The target is a DUF1697 domain-containing protein from Methanobacterium, possibly a single domain of the full protein. Its site is a helical surface of mixed charged and hydrophobic side chains, bordered by strands. The binder is a 126-residue nanobody, numbered sequentially rather than by an antibody scheme.

Target sequence: MTTYISMVRGINVGSKRIKMADLRDIYTFLGFKPVKTYIQSGNVIFKSNIDDPDELGQRIAQKIFETYNYHVEIVIRTMEELKTVVQSCPFGNKEVEYLHVTFLSAIPGGDRVRSIDMENINGIKSTEEFKLLSKEIYLYLPEGYGRTKLNNNFFEKKLGLNATTRNWKTVNKLLEIAESL

Starting nanobody: QVQLVESGGGLVQAGGSLRLSCAASGRTIDDYSVGWFRQAPGKEREIVGAINPSGKIPYYADSVRGRVTISRDYAQNTVYLQMNSLKPEDTAVYYCAASGGEDSFYAILEGLGDYWGQGTQVTVSS

At the start, the nanobody's CDR2 loop hydrogen-bonds through N52 to target D22 and D25, and through S54 to target D22. In the same loop, K56 rests against target Y68, I57 against target D25, I26 and F29, and Y59 against target F29. In CDR3, F105 covers target D25, T28 and F29, Y106 lies against target T28 and K33, and E110 forms a salt bridge with that lysine. All structures and binding effects here are computational estimates that only experiments could confirm.

Each step mutates the best design so far and is compared with it. In the first, N52→S + F105→W is predicted to bind far worse, with no reliable docking. Serine may be too short to bridge the two target aspartates, or tryptophan too bulky for the phenylalanine's place on the helix.

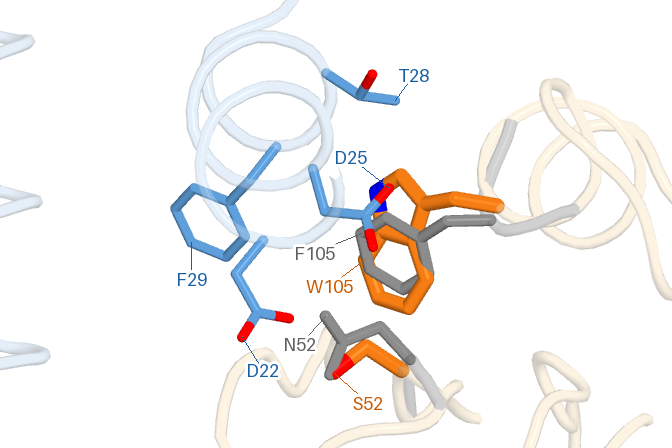
N52→S + F105→W overlaid on the earlier pose by target D22, D25, T28 and F29, with old side chains gray, new ones orange and target residues blue. The close-ups each come from a single predicted structure, whose polar contacts are dashed; only those that persist from model to model count as bonds in the text.

K56→V is expected to reduce affinity sharply, and the complex becomes uncertain. Lysine's long chain lies against the ring of target Y68, which a short, branched valine probably cannot reach as well.

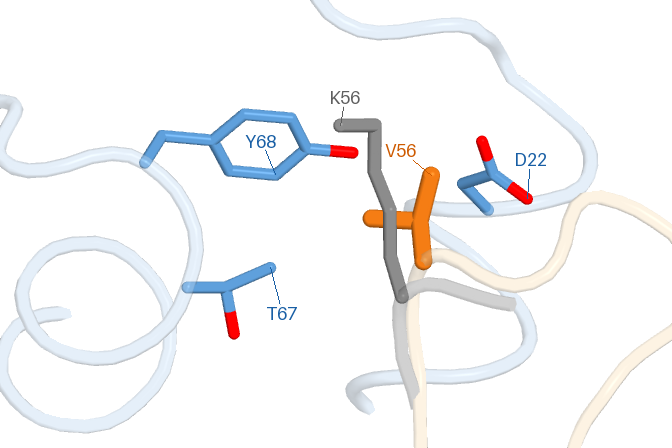
K56→V near target D22, T67 and Y68.

P53→F + I57→M is predicted to be severely damaging, leaving no trustworthy binding mode. The binder's P53 only grazes target D25, whereas I57 nestles into the helix. A large ring might crowd the loop, or flexible methionine might fit less snugly than isoleucine.

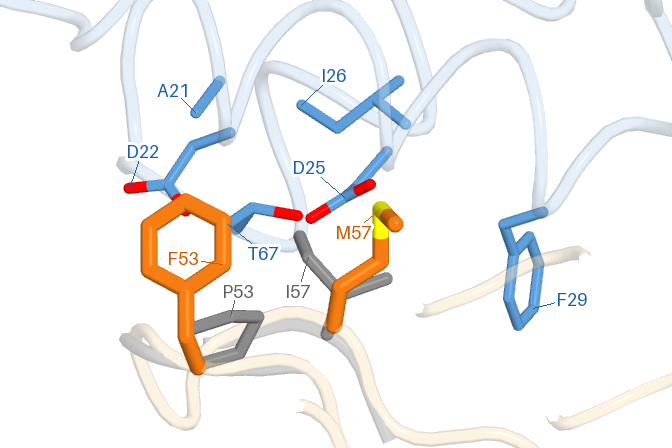
P53→F + I57→M overlaid on the earlier pose, with target A21, D22, D25, I26, F29 and T67.

S54→Y + E110→Y is predicted to be highly deleterious, and the nanobody has no clear placement. Bulky rings replace both the serine bonded to target D22 and the glutamate paired with target K33, so neither mutation can be singled out.

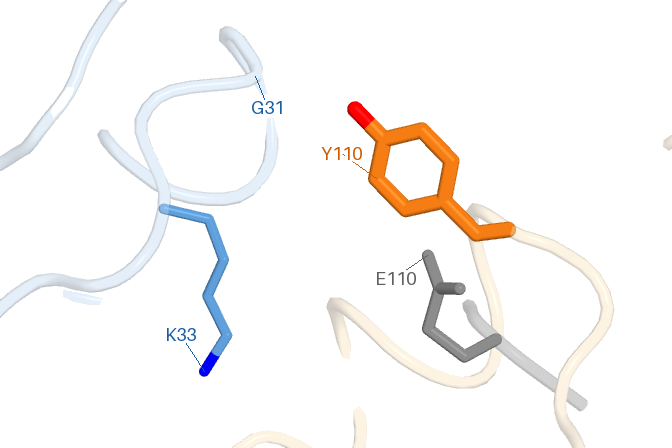
E110→Y beside target G31 and K33.

E102→Y is expected to enhance affinity and becomes the best design so far. The CDR3 glutamate only brushes target R24, but tyrosine lies against it. In models of the new design, its backbone also hydrogen-bonds to R24, and its side chain to the backbone of target T37. A ring suits arginine's long, flat-tipped side chain, and the hydroxyl plausibly ties the loop to the strand.

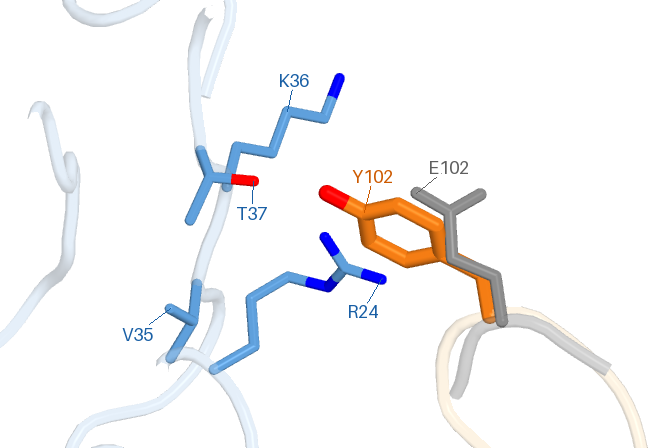
E102→Y among target R24, V35, K36 and T37.

P53→S + Y59→W is predicted to be beneficial and is carried forward alongside Y102. Serine makes no lasting target contact, while tryptophan takes over tyrosine's place against target F29. The salt bridge to target K33, held by binder D103 just before this step, returns to E110. A broader ring or a more relaxed CDR2 could explain the gain, but the two are not tested separately.

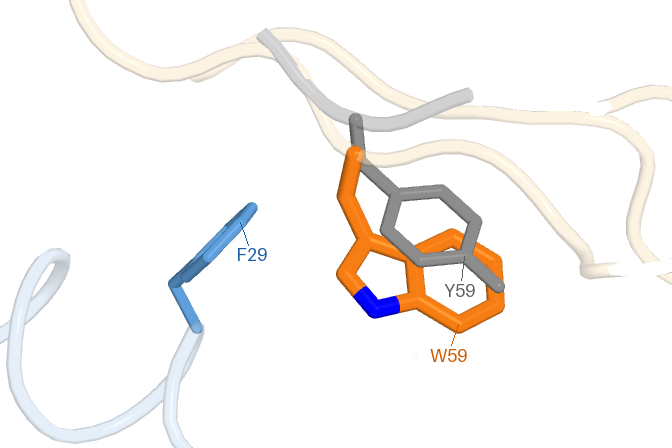
Y59→W against target F29.

With I57→N, the nanobody is predicted to bind much worse and lacks a dependable pose. Isoleucine now contacts target D22, D25, I26 and F29. Asparagine is similar in size but polar, which suggests that the surface formed by I26 and F29 needs a hydrophobic partner.

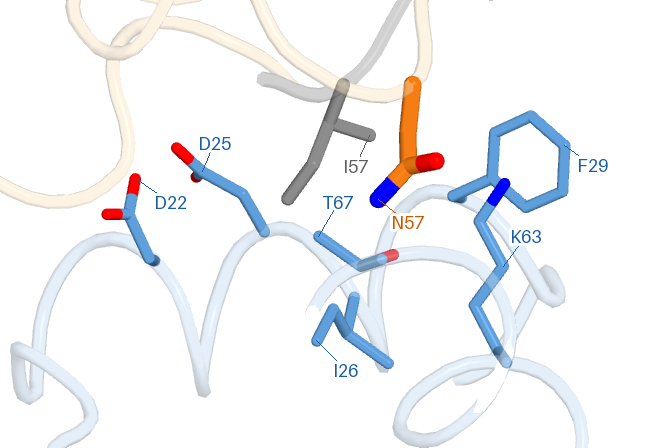
I57→N overlaid on the earlier pose, with target D22, D25, I26, F29, K63 and T67.

S54→G is expected to reduce affinity. Glycine has no hydroxyl to offer target D22 and keeps only a faint contact there. The lost hydrogen bond is the likely cost, perhaps together with a floppier loop.

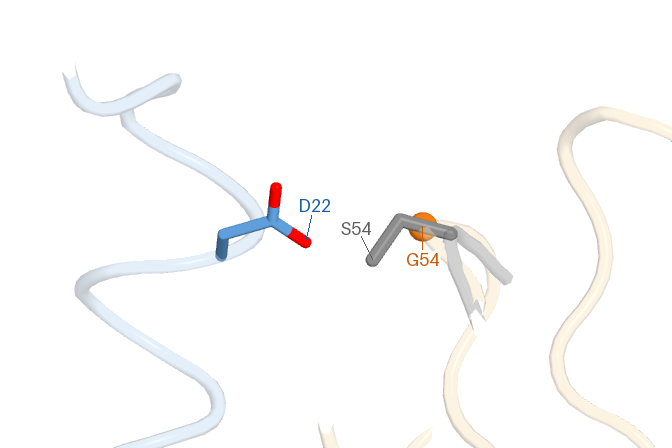
S54→G next to target D22.

F105→P + L109→I is predicted to be very damaging, and no convincing complex forms. The binder's L109 only skims target T28, while F105 spans target D25, T28 and F29. Trading that ring for a small, backbone-constraining proline is the likelier cause, though it is not isolated.

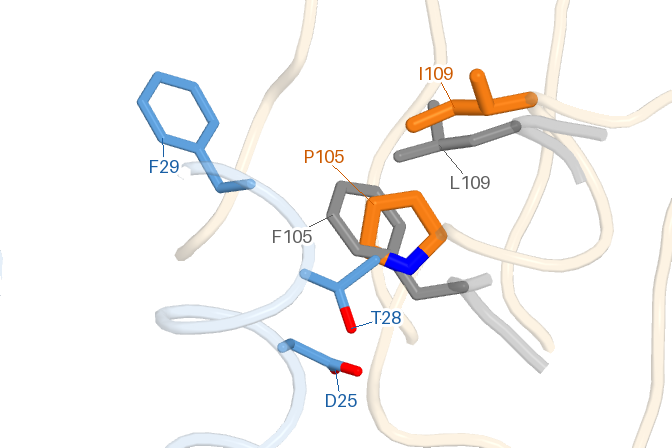
F105→P + L109→I overlaid on the earlier pose, with target D25, T28 and F29.

W59→M is predicted to be neutral, so tryptophan stays. Methionine also lies against target F29, suggesting that a sizeable hydrophobic side chain serves here without being aromatic.

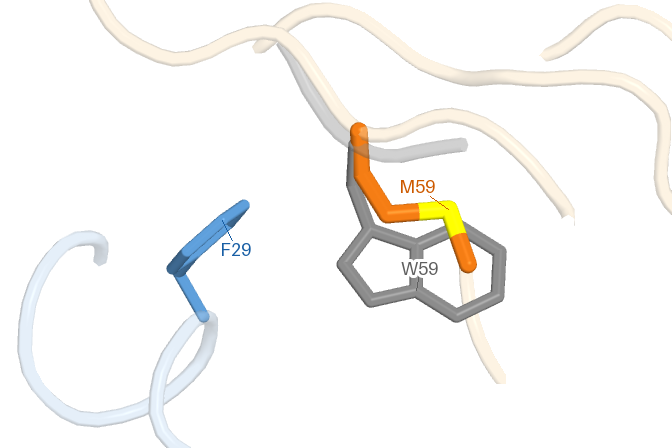
W59→M against target F29.

K56→V + Y102→R is expected to lower affinity greatly, with the docking unresolved. Valine was already damaging alone and could account for the result. Arginine would put a positive charge beside target R24, but its own cost cannot be read from this pair.

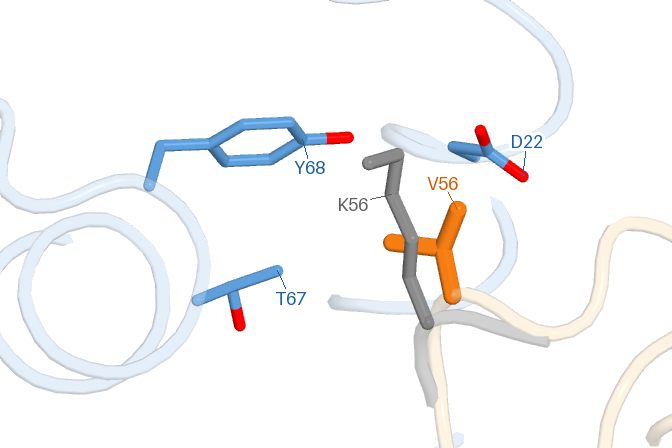
K56→V with target D22, T67 and Y68.

I57→T + Y102→H is predicted to be strongly deleterious, giving no well-defined complex. Threonine, like asparagine earlier, brings polarity toward target I26 and F29. Histidine keeps a ring for target R24 but may fall short of the T37 backbone.

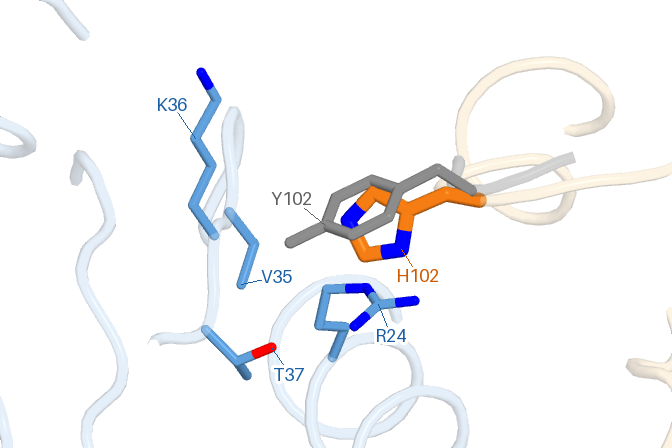
Y102→H overlaid on the earlier pose, with target R24, V35, K36 and T37.

E110→D is predicted to be tolerated, with no real gain, and is not kept. The shorter aspartate gives up the salt bridge and scarcely reaches target K33, while binder Y106 slips off target T28. Neither contact seems to contribute much.

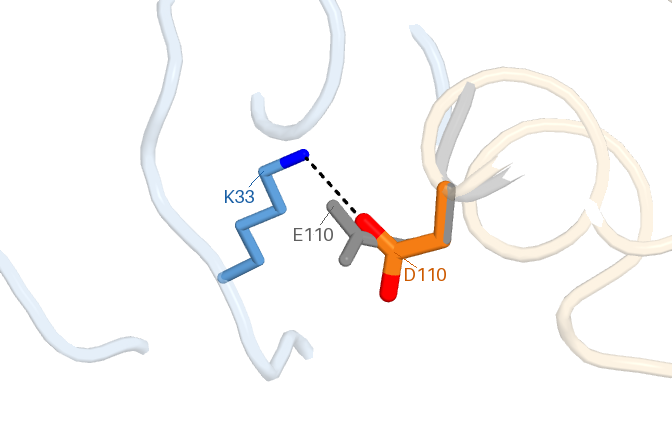
E110→D near target K33.

F105→P + Y106→K is predicted to bind far worse, in a shifted pose. Proline still meets target D25 and F29, and lysine meets target K33, but neither retains target T28. Binder K56 also leaves target Y68, and Y102 loses its bond to the target T37 backbone. Reshaping CDR3, or placing two lysines together, may be what displaces these distant contacts.

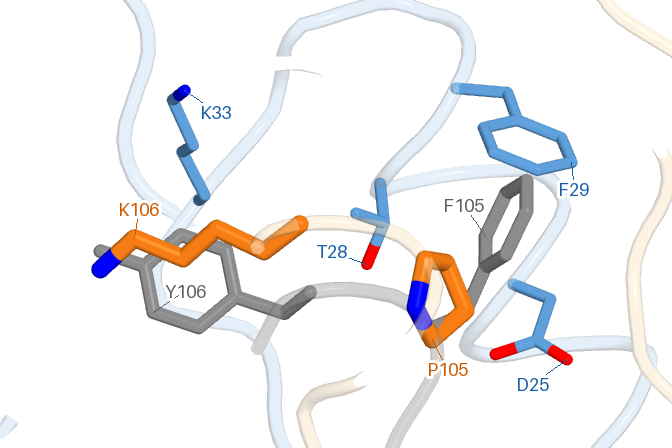
F105→P + Y106→K with target D25, T28, F29 and K33.

Y102→G + Y106→E is expected to reduce affinity steeply, and the binding mode is uncertain. Glycine removes the side chain that engages target R24 and T37, a plausible cause. Glutamate could in principle pair with target K33, but it does not rescue this variant.

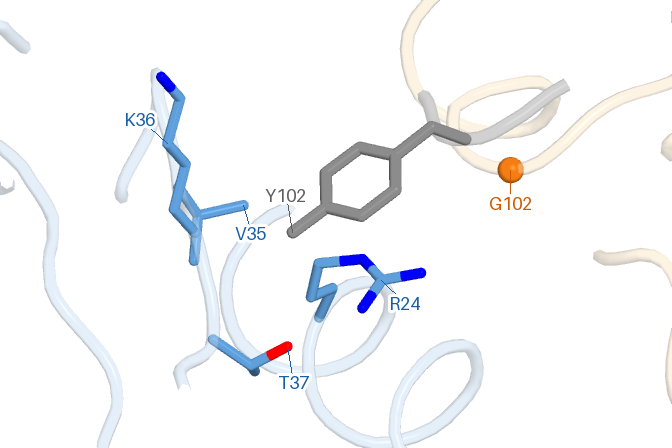
Y102→G by target R24, V35, K36 and T37.

K56→Y + Y102→L is predicted to be heavily damaging, again without a credible pose. Tyrosine removes the charge and flexibility of the lysine beside target Y68. Leucine offers neither a flat face for target R24 nor a hydroxyl for the T37 backbone. Either change could be responsible.

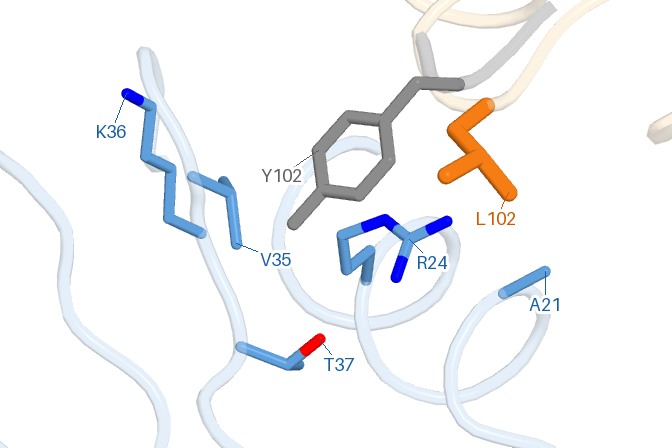
Y102→L overlaid on the earlier pose, with target A21, R24, V35, K36 and T37.

Y106→S + E110→S is predicted to be advantageous and is kept. The tyrosine's packing against target T28 and K33 and the glutamate's salt bridge to K33 both dwindle to glancing contacts. The contacts do not explain the gain, though small side chains might let the rest of CDR3 settle more easily.

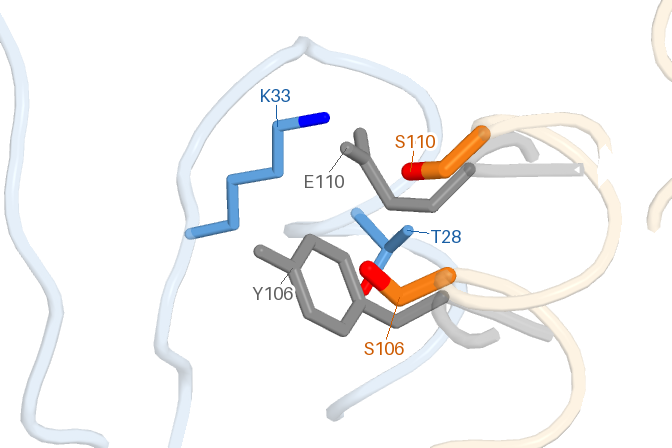
Y106→S + E110→S near target T28 and K33.

This last design is the best overall. It carries P53→S + Y59→W + E102→Y + Y106→S + E110→S, has a confidently modelled interface and is predicted to bind far better than the starting nanobody.

Final nanobody: QVQLVESGGGLVQAGGSLRLSCAASGRTIDDYSVGWFRQAPGKEREIVGAINSSGKIPWYADSVRGRVTISRDYAQNTVYLQMNSLKPEDTAVYYCAASGGYDSFSAILSGLGDYWGQGTQVTVSS

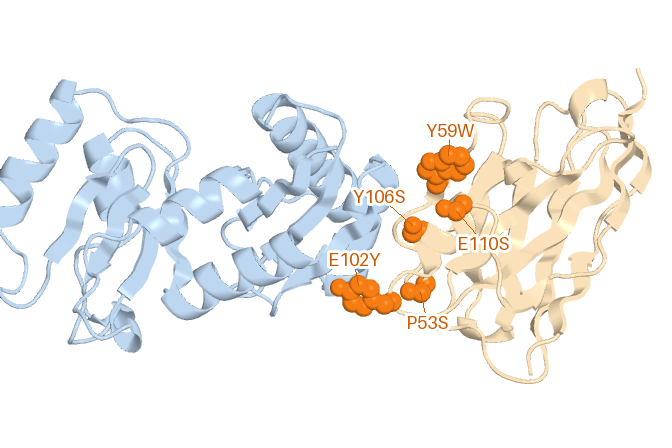
The final complex, with the target pale blue, the nanobody pale orange and the side chains that differ from the start as orange spheres.

The predictions favor a binder that covers the helical patch around target I26 and F29 with hydrophobic side chains: isoleucine at binder position 57, tryptophan or methionine at 59, and phenylalanine at 105. Around this patch, they favor hydrogen-bond donors for target D22 and D25, supplied by N52 and S54, and a long lysine at 56 against target Y68. A tyrosine at 102 extends the interface to target R24 and the T37 backbone. The case for N52 and F105 is less direct, since both are only mutated in pairs.

The changes to avoid, by these predictions, are a polar residue at 57, valine at 56 and loss of the hydroxyl at 54. Proline at 105 and replacements for Y102 also look risky, although they always come with a second mutation. A salt bridge to target K33 appears unnecessary, and the models prefer a pair of small serines at binder positions 106 and 110.